Interviewer: This site on Salmolysin, from Eubacteriales, mixes greasy, flexible methionines with hydroxyls, exposed backbone and basic side chains. A binder has to cover the former without leaving polar groups buried and unpaired.

The target sequence is: MKREDTIGFNIRSIDNMLMRKAMAMSDEESGKNGMMPVMQGWIMGYLYDHKEEEIFQRDIEAQFYIARSTVTCLVKQMEQKGYIARVAVERDCRLKRLCLLEKGEEIHKRFLQNIEKVEEEIREGVSEEELQTFLKVAVKIRNNLEELQYCSGKCSRRVNYPRPKGHGLVTAQSY

The starting minibinder, 64 residues long, is: SEEAEQNRLVSAFGDELEEIAKTLSGEDAKEASEDYLRIVAGFLDAKSLERLRKIAEELLREFQ

Modelled complex:
């Protein structure tokens, strides 16, 4: 089987191209280039999507498979920019939940508009039937990957993921 | 050219590694730098990735 005909190669290739597009959009808005603004976008999107839940730094670590120190760096930067706040929870003042602020919400909404434009561009030449088939196949692939993790973890809440050796798949869930 | 794009990416990713080294200290800076390198590795050819790893090491020594 040719490498280009594997599921993994195609997912990685498309993901890398989408991430480059996301970095370009972030550069235009912040004047910066790189992955830190993109990762801030991941956190803003996650908080936006989970407004009804208490989200802590450890939830970010688990969601994006990044170390506590990396999350600390991102959170400090986002606080300094006014995107988020750390707020003590009433039941235990030592617990700090992450709260998306108005400035952060507005940046995320603009990012969503940009993503919609990119979505329109990448759908060029893709029929509705092809798209629906692709989405169905994607669900099946995700379920198969999820099942592999489940069987490995034996339904444990504590999932033991090995860290990728520098070539791991990175997902931009909020792009 | 792809070589020019690789050089641009190394420069941009180096700037982010510098910010990590300035923002965090000691083991935290090292750990975050390794996470960042893992995340960006897929965009770089082997030569460029090795260059970026050396940059990360130099930055960590500079800001310890």
């Amino acid at each position: 089987m040719k490498r280009e005909d594997t599921i993994g190669f195609n997912i990685r290739s498309i993901d890398n191209m989408l991430m480059r597009k996301a970095m370009a959009m972030s550069d235009e808005e912040s004047g910066k280039n790189g992955m830190m603004p993109v990762m801030q976008g991941w956190i803003m999107g996650y908080l936006y999507d989970h407004k009804e839940e208490e989200i802590f730094q450890r939830d970010i670590e688990a969601q994006f498979y990044i170390a506590r120190s990396t999350v600390t760096c991102l959170v400090k930067q986002m606080e300094q920019k006014g995107y988020i706040a750390r707020v003590a929870v009433e039941r235990d003042c030592r617990l700090k939940r992450l709260c998306l602020l108005e400035k952060g919400e507005e940046i995320h909404k603009r990012f969503l508009q940009n993503i919609e434009k990119v979505e329109e561009e990448i759908r060029e030449g893709v029929s509705e039937e092809e798209l629906q088939t692709f989405l169905k196949v994607a669900v099946k692939i995700r379920n198969n990957l999820e099942e592999l993790q489940y069987c490995s973890g034996k339904c444990s809440r504590r999932v033991n993921y090995p860290r990728p050796k520098g070539h791991g798949l990175v997902t931009a869930q909020s792009y | 050219s792809e070589e020019a794009e690789q050089n641009r990416l190394v420069s941009a990713f180096g700037d982010e590694l510098e910010e990590i080294a300035k923002t965090l200290s000691g083991e935290d800076a090292k750990e975050a730098s390794e996470d960042y390198l893992r995340i960006v590795a897929g965009f770089l050819d082997a030569k460029s990735l090795e260059r970026l790893r050396k940059i990360a090491e130099e930055l960590l020594r500079e800001f310890q």

How do they meet?

Designer: Every structure and binding outcome here is computed, not measured. The binder's first two helices and their connecting loop face the target, meeting its methionines, including M23, M35 and M36, and its stretch from I66 to C73.

Interviewer: We compare each round with the parent sequence, the best binder so far. Does the L24M variant still hold onto the target as well as before?

Designer: No, it is predicted to hold on less well. Binder L24 sits in the loop, against target S69 and C73. The variant cannot be placed reliably, so I can only infer that branched leucine fits there better than flexible methionine.

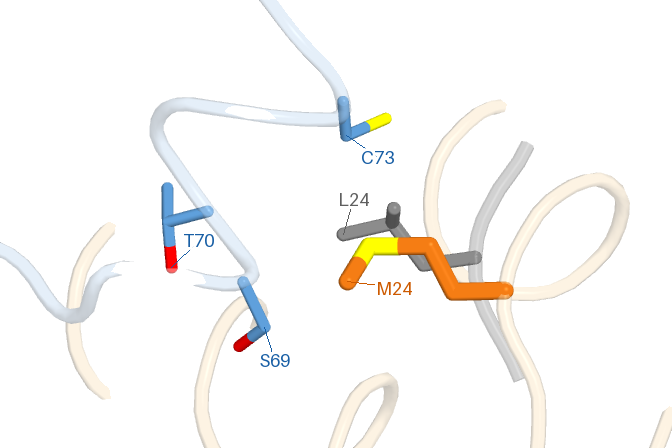
L24M beside target S69, T70 and C73, with the old side chain gray, the new one orange and target residues blue. These views use one predicted model apiece and draw its polar contacts as dashes; the text goes by what most predictions agree on, which may be fewer bonds.

Interviewer: Tell me plainly whether E16R with Y36I helps or harms binding.

Designer: It harms predicted binding severely. In the parent sequence, E16 on helix 1 touches target G34 and M36, while Y36 on helix 2 meets target M35, M36 and M39. No trustworthy arrangement emerges for the variant, and neither mutation can be blamed alone.

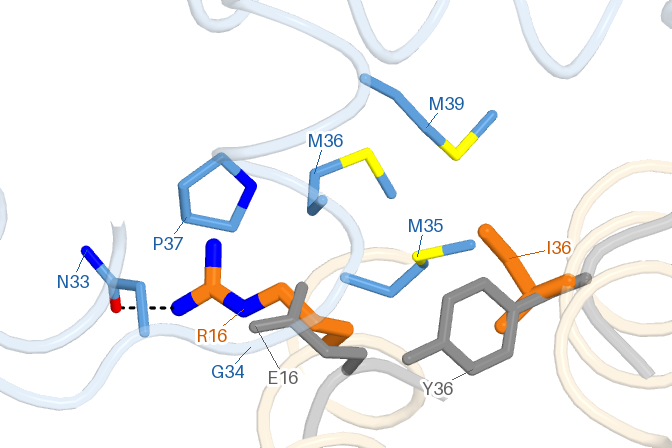
E16R and Y36I with target G34, M35, M36 and M39.

Interviewer: Is it true that L24R would leave binding unaffected?

Designer: No, predicted binding drops sharply. The new contacts are uncertain, but a long, charged side chain probably suits the spot beside target S69 and C73 even less than methionine does. Leucine stays.

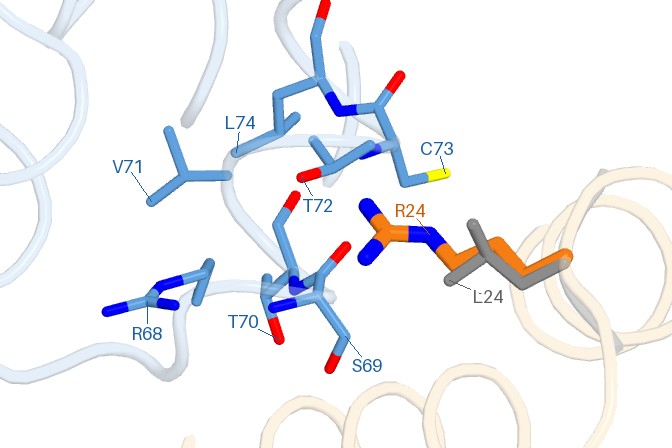
L24R laid onto the parent sequence's pose, near target S69, T70 and C73.

Interviewer: If you tried Y36L, what would you anticipate?

Designer: A large predicted improvement, so this becomes the parent sequence. Of tyrosine's three methionine partners on the target, leucine keeps only M39. A smaller hydrophobic side chain may let the helices settle differently, but the contacts alone don't explain the gain.

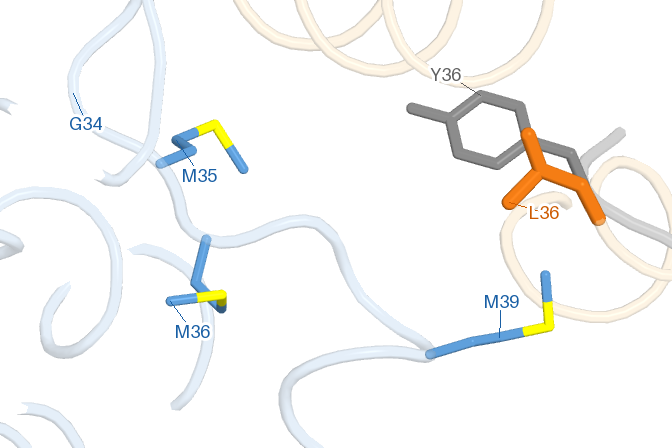
Y36L with target M35, M36 and M39.

Interviewer: Would a variant with T23N and D35V be preferred over the parent sequence?

Designer: No, the parent sequence is predicted to bind far better. Binder D35, on helix 2, hydrogen-bonds to target T70 and the A67 backbone. Valine's side chain cannot, and it rests against target M36, T70 and C73 in a different binding arrangement. On helix 1, residue 23 leaves target C73 and only grazes K32. The lost bonds are a plausible cause, though the two effects aren't separated.

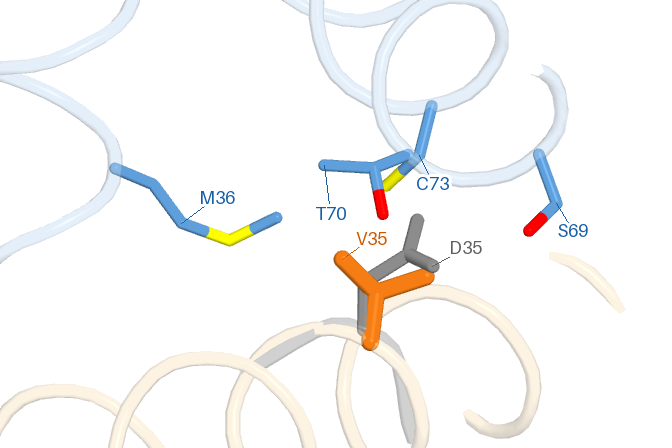
D35V with target M36, T70 and C73, the old binder laid onto the new pose.

Interviewer: Does I20N bring about stronger binding?

Designer: No, modelled binding weakens greatly. Binder I20, on helix 1, only brushes target C73 and Q77. Asparagine contacts the first and hydrogen-bonds to the second, while binder L24 loses target S69. The new bond may not repay the cost of taking an amide out of water.

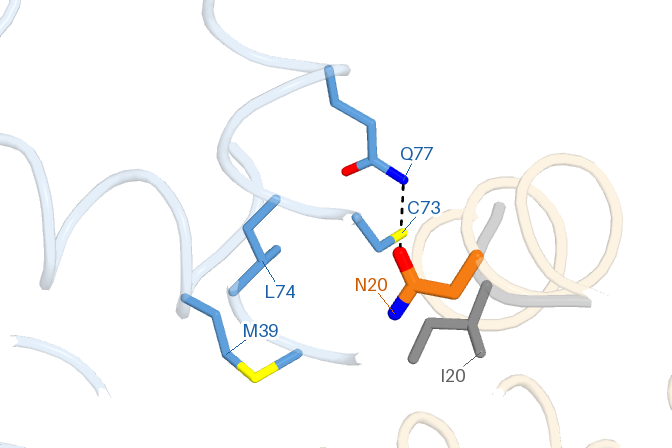
I20N with target M39, C73 and Q77.

Interviewer: With S11A and G14A, does the binder hold on as well as before?

Designer: Yes, about as well in the prediction, and neither is kept. Both lie on helix 1. Binder S11 hydrogen-bonds to target N33, and alanine still does so through its backbone. Position 14 has no steady partner either way.

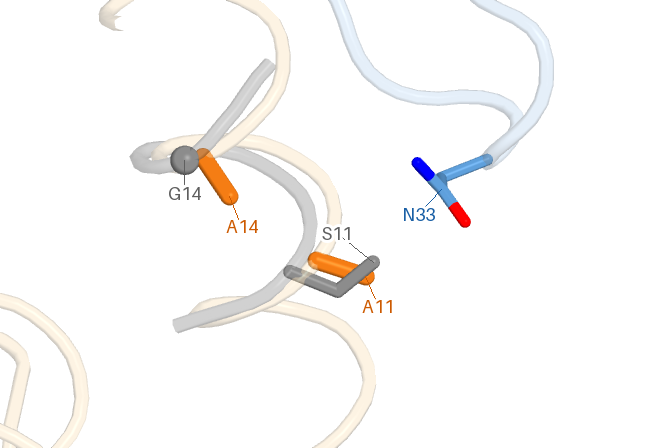
S11A and G14A with target N33.

Interviewer: Plainly, does E16D help or harm?

Designer: It helps predicted binding and joins the parent sequence. Binder E16 by now touches target P37 and bonds to the V38 backbone. The shorter aspartate lies along target G34, M35 and M36, hydrogen-bonding to the backbone of both methionines. The binder shifts, bringing its F13 onto target M23 and its E19 into a salt bridge with target K32. Aspartate's reach seems to suit this backbone.

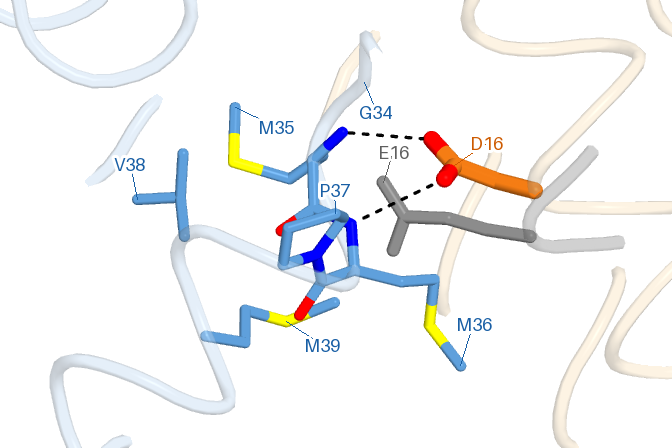
E16D with target residues G34 through M39.

Interviewer: Would D16E with A41E leave binding unaffected?

Designer: No, binding is expected to drop. Glutamate at 16 gives up those backbone bonds for contact with target P37, and the binder shifts again. Position 41, on helix 2, has no steady target contact before or after, which makes the reversal at 16 the likelier cause.

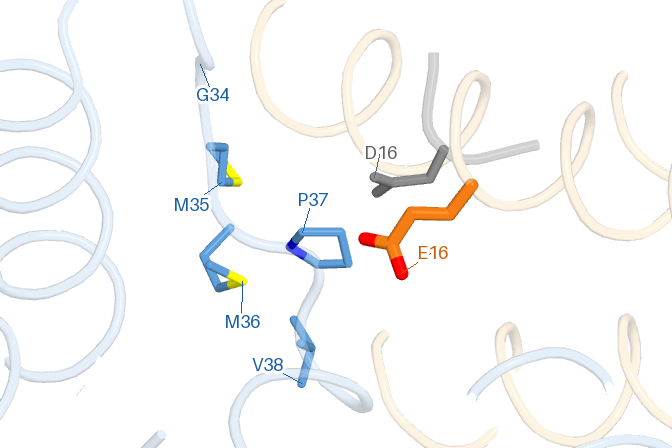
D16E with target M35, M36 and P37.

Interviewer: What would you anticipate from D16Q with I39N?

Designer: A steep decline in predicted binding. The pair removes the carboxylate that bonds to the target backbone and the helix 2 isoleucine that covers target M39. Either loss could matter, and there is no dependable model of the complex to distinguish them.

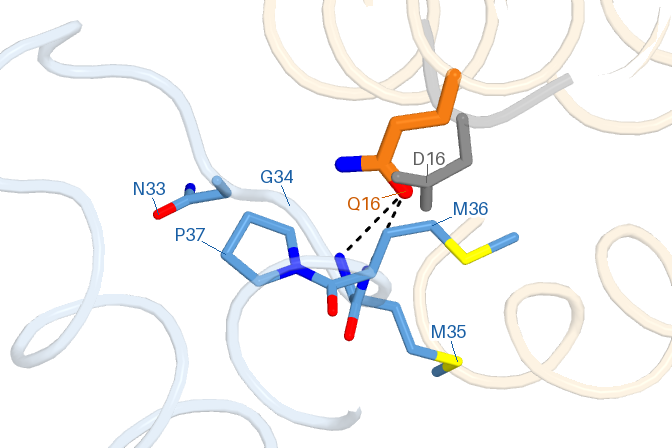
D16Q with target G34, M35 and M36.

Interviewer: Would E31I with A32I be preferred for engaging the target?

Designer: No, the predictions strongly favor the parent sequence. On helix 2, E31 hydrogen-bonds to both the side chain and backbone of target S69, whereas I31 hardly reaches it. Binder I32 touches target S69 and T70 but lacks alanine's backbone bond to S69. Two bulky, nonpolar residues probably disrupt this polar patch.

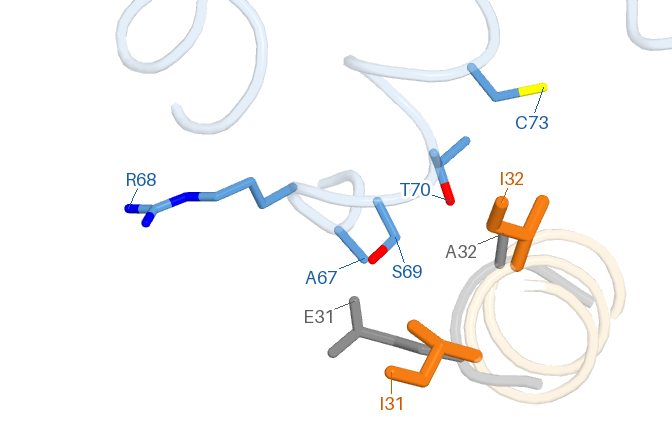
E31I and A32I with target A67, S69 and T70.

Interviewer: Does K54E produce stronger binding?

Designer: No, computed binding roughly matches the parent sequence, which stays. Position 54 is on helix 3, where neither lysine nor glutamate makes steady target contact, so the charge reversal probably has little to act on.

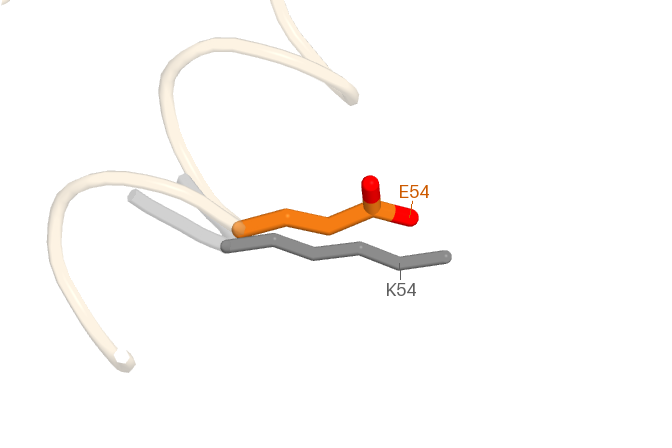
K54E, with no target residue close enough to be drawn.

Interviewer: Does a variant with A12V and E31F hold on as well as before?

Designer: Yes, it is predicted to hold about as well, and it isn't adopted. On helix 1, V12 keeps alanine's contact with target N33 and adds G34. Binder F31 loses glutamate's bonds to target S69. Either those bonds are dispensable or other contacts compensate, so their loss alone may not explain the double isoleucine result.

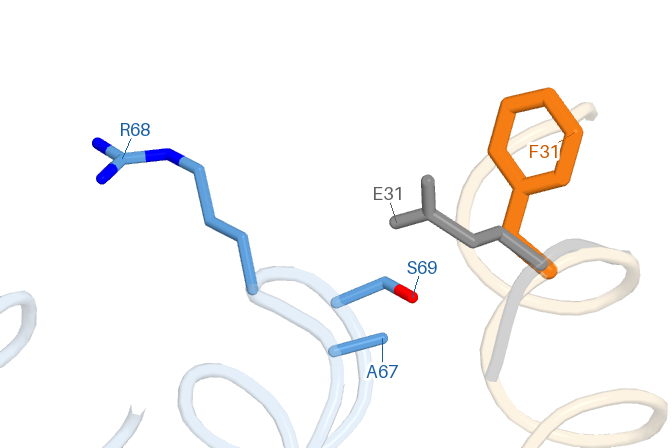
E31F with target A67, R68 and S69.

Interviewer: Tell me whether A12T helps or harms.

Designer: Neither, really, by the prediction, so alanine stays. Threonine touches target N33 just as alanine does, and its hydroxyl gains no hydrogen bond to the target. This position appears to tolerate several small side chains.

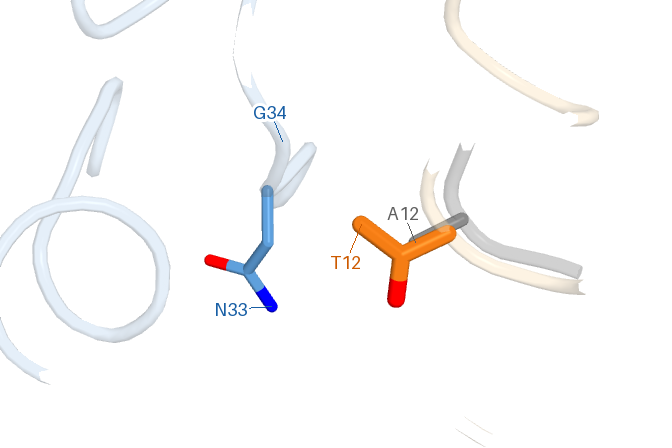
A12T with target N33 and G34.

Interviewer: Is it true that D16E with D35T would leave binding unaffected?

Designer: No, predicted binding falls a long way. This time glutamate at 16 preserves the backbone bonds to target M35 and M36. Binder T35 still touches target A67 and T70 but loses aspartate's hydrogen bonds to both. That points toward position 35, without isolating it.

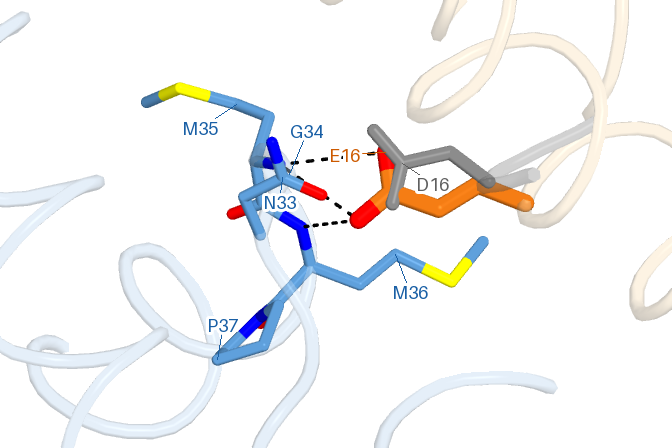
D16E with target G34, M35 and M36.

Interviewer: If you tried E19K with L36Y, what would you expect?

Designer: A predicted improvement, and both enter the parent sequence. Binder L36 by now touches target M35; tyrosine keeps that contact, bonds to its backbone and reaches target M39. On helix 1, K19 gives up the salt bridge to target K32 and lies against target Q77, close to the like charge of K81.

Tyrosine's contacts look more helpful, but the credit can't be divided. It loses to leucine in the starting design, so its value may depend on neighbors such as binder D16.

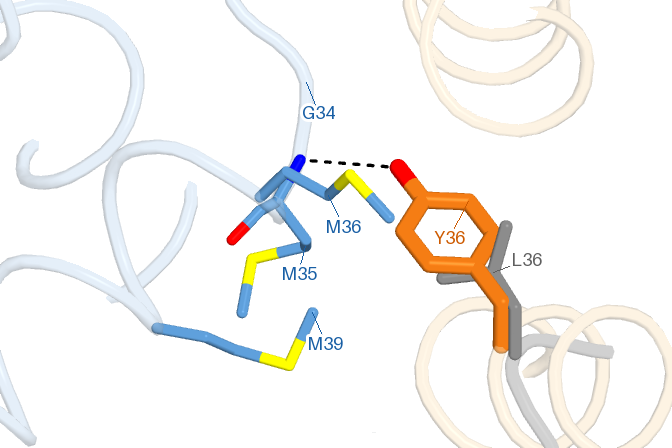
L36Y with target M35, M36 and M39.

Interviewer: Would K19E with D35T be preferred over this parent sequence?

Designer: No, the parent sequence binds far better in the prediction. Binder E19 only skims target C73 and Q77, without recovering its salt bridge. Binder T35 again loses the bonds to target A67 and T70, and nearby bonds to target S69 go too. Threonine probably lacks the reach and charge to replace aspartate, though position 19 may contribute.

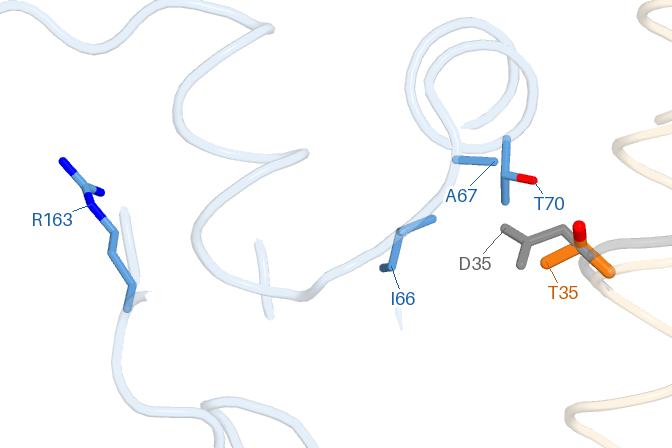
D35T with target I66, A67 and T70.

Interviewer: Which design comes out best overall?

Designer: The one carrying E16D and E19K, with position 36 back at its original tyrosine. It is predicted to bind far better than the start, with a confidently modelled interface.

Its sequence is: SEEAEQNRLVSAFGDDLEKIAKTLSGEDAKEASEDYLRIVAGFLDAKSLERLRKIAEELLREFQ

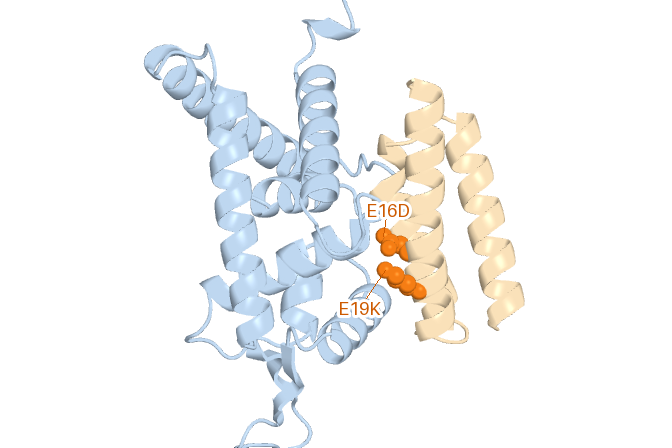
The whole final complex, with the target pale blue, the binder pale orange and side chains that differ from the start as orange spheres.

Interviewer: What does this target want from a binder?

Designer: The predictions favor two short acidic anchors beside a hydrophobic face. Binder D16 bonds to the backbone of target M35 and M36, and binder D35 to target A67 and T70. Every variant replacing D35 fares much worse, although each carries a second mutation.

The binder's F13, I20, Y36, I39 and F43 cover the target's methionines, while its L24 fits against target S69 and C73. Position 36 can take leucine or tyrosine, apparently depending on its surroundings. Binder positions 11, 12, 14 and 54 tolerate the changes tried, and a salt bridge from 19 isn't required.

The predictions argue against methionine or arginine at 24, asparagine at 20, and paired isoleucines at 31 and 32, and they suggest keeping 16 short and acidic. An added hydrogen bond is no guarantee of better predicted binding, particularly when it costs a hydrophobic side chain.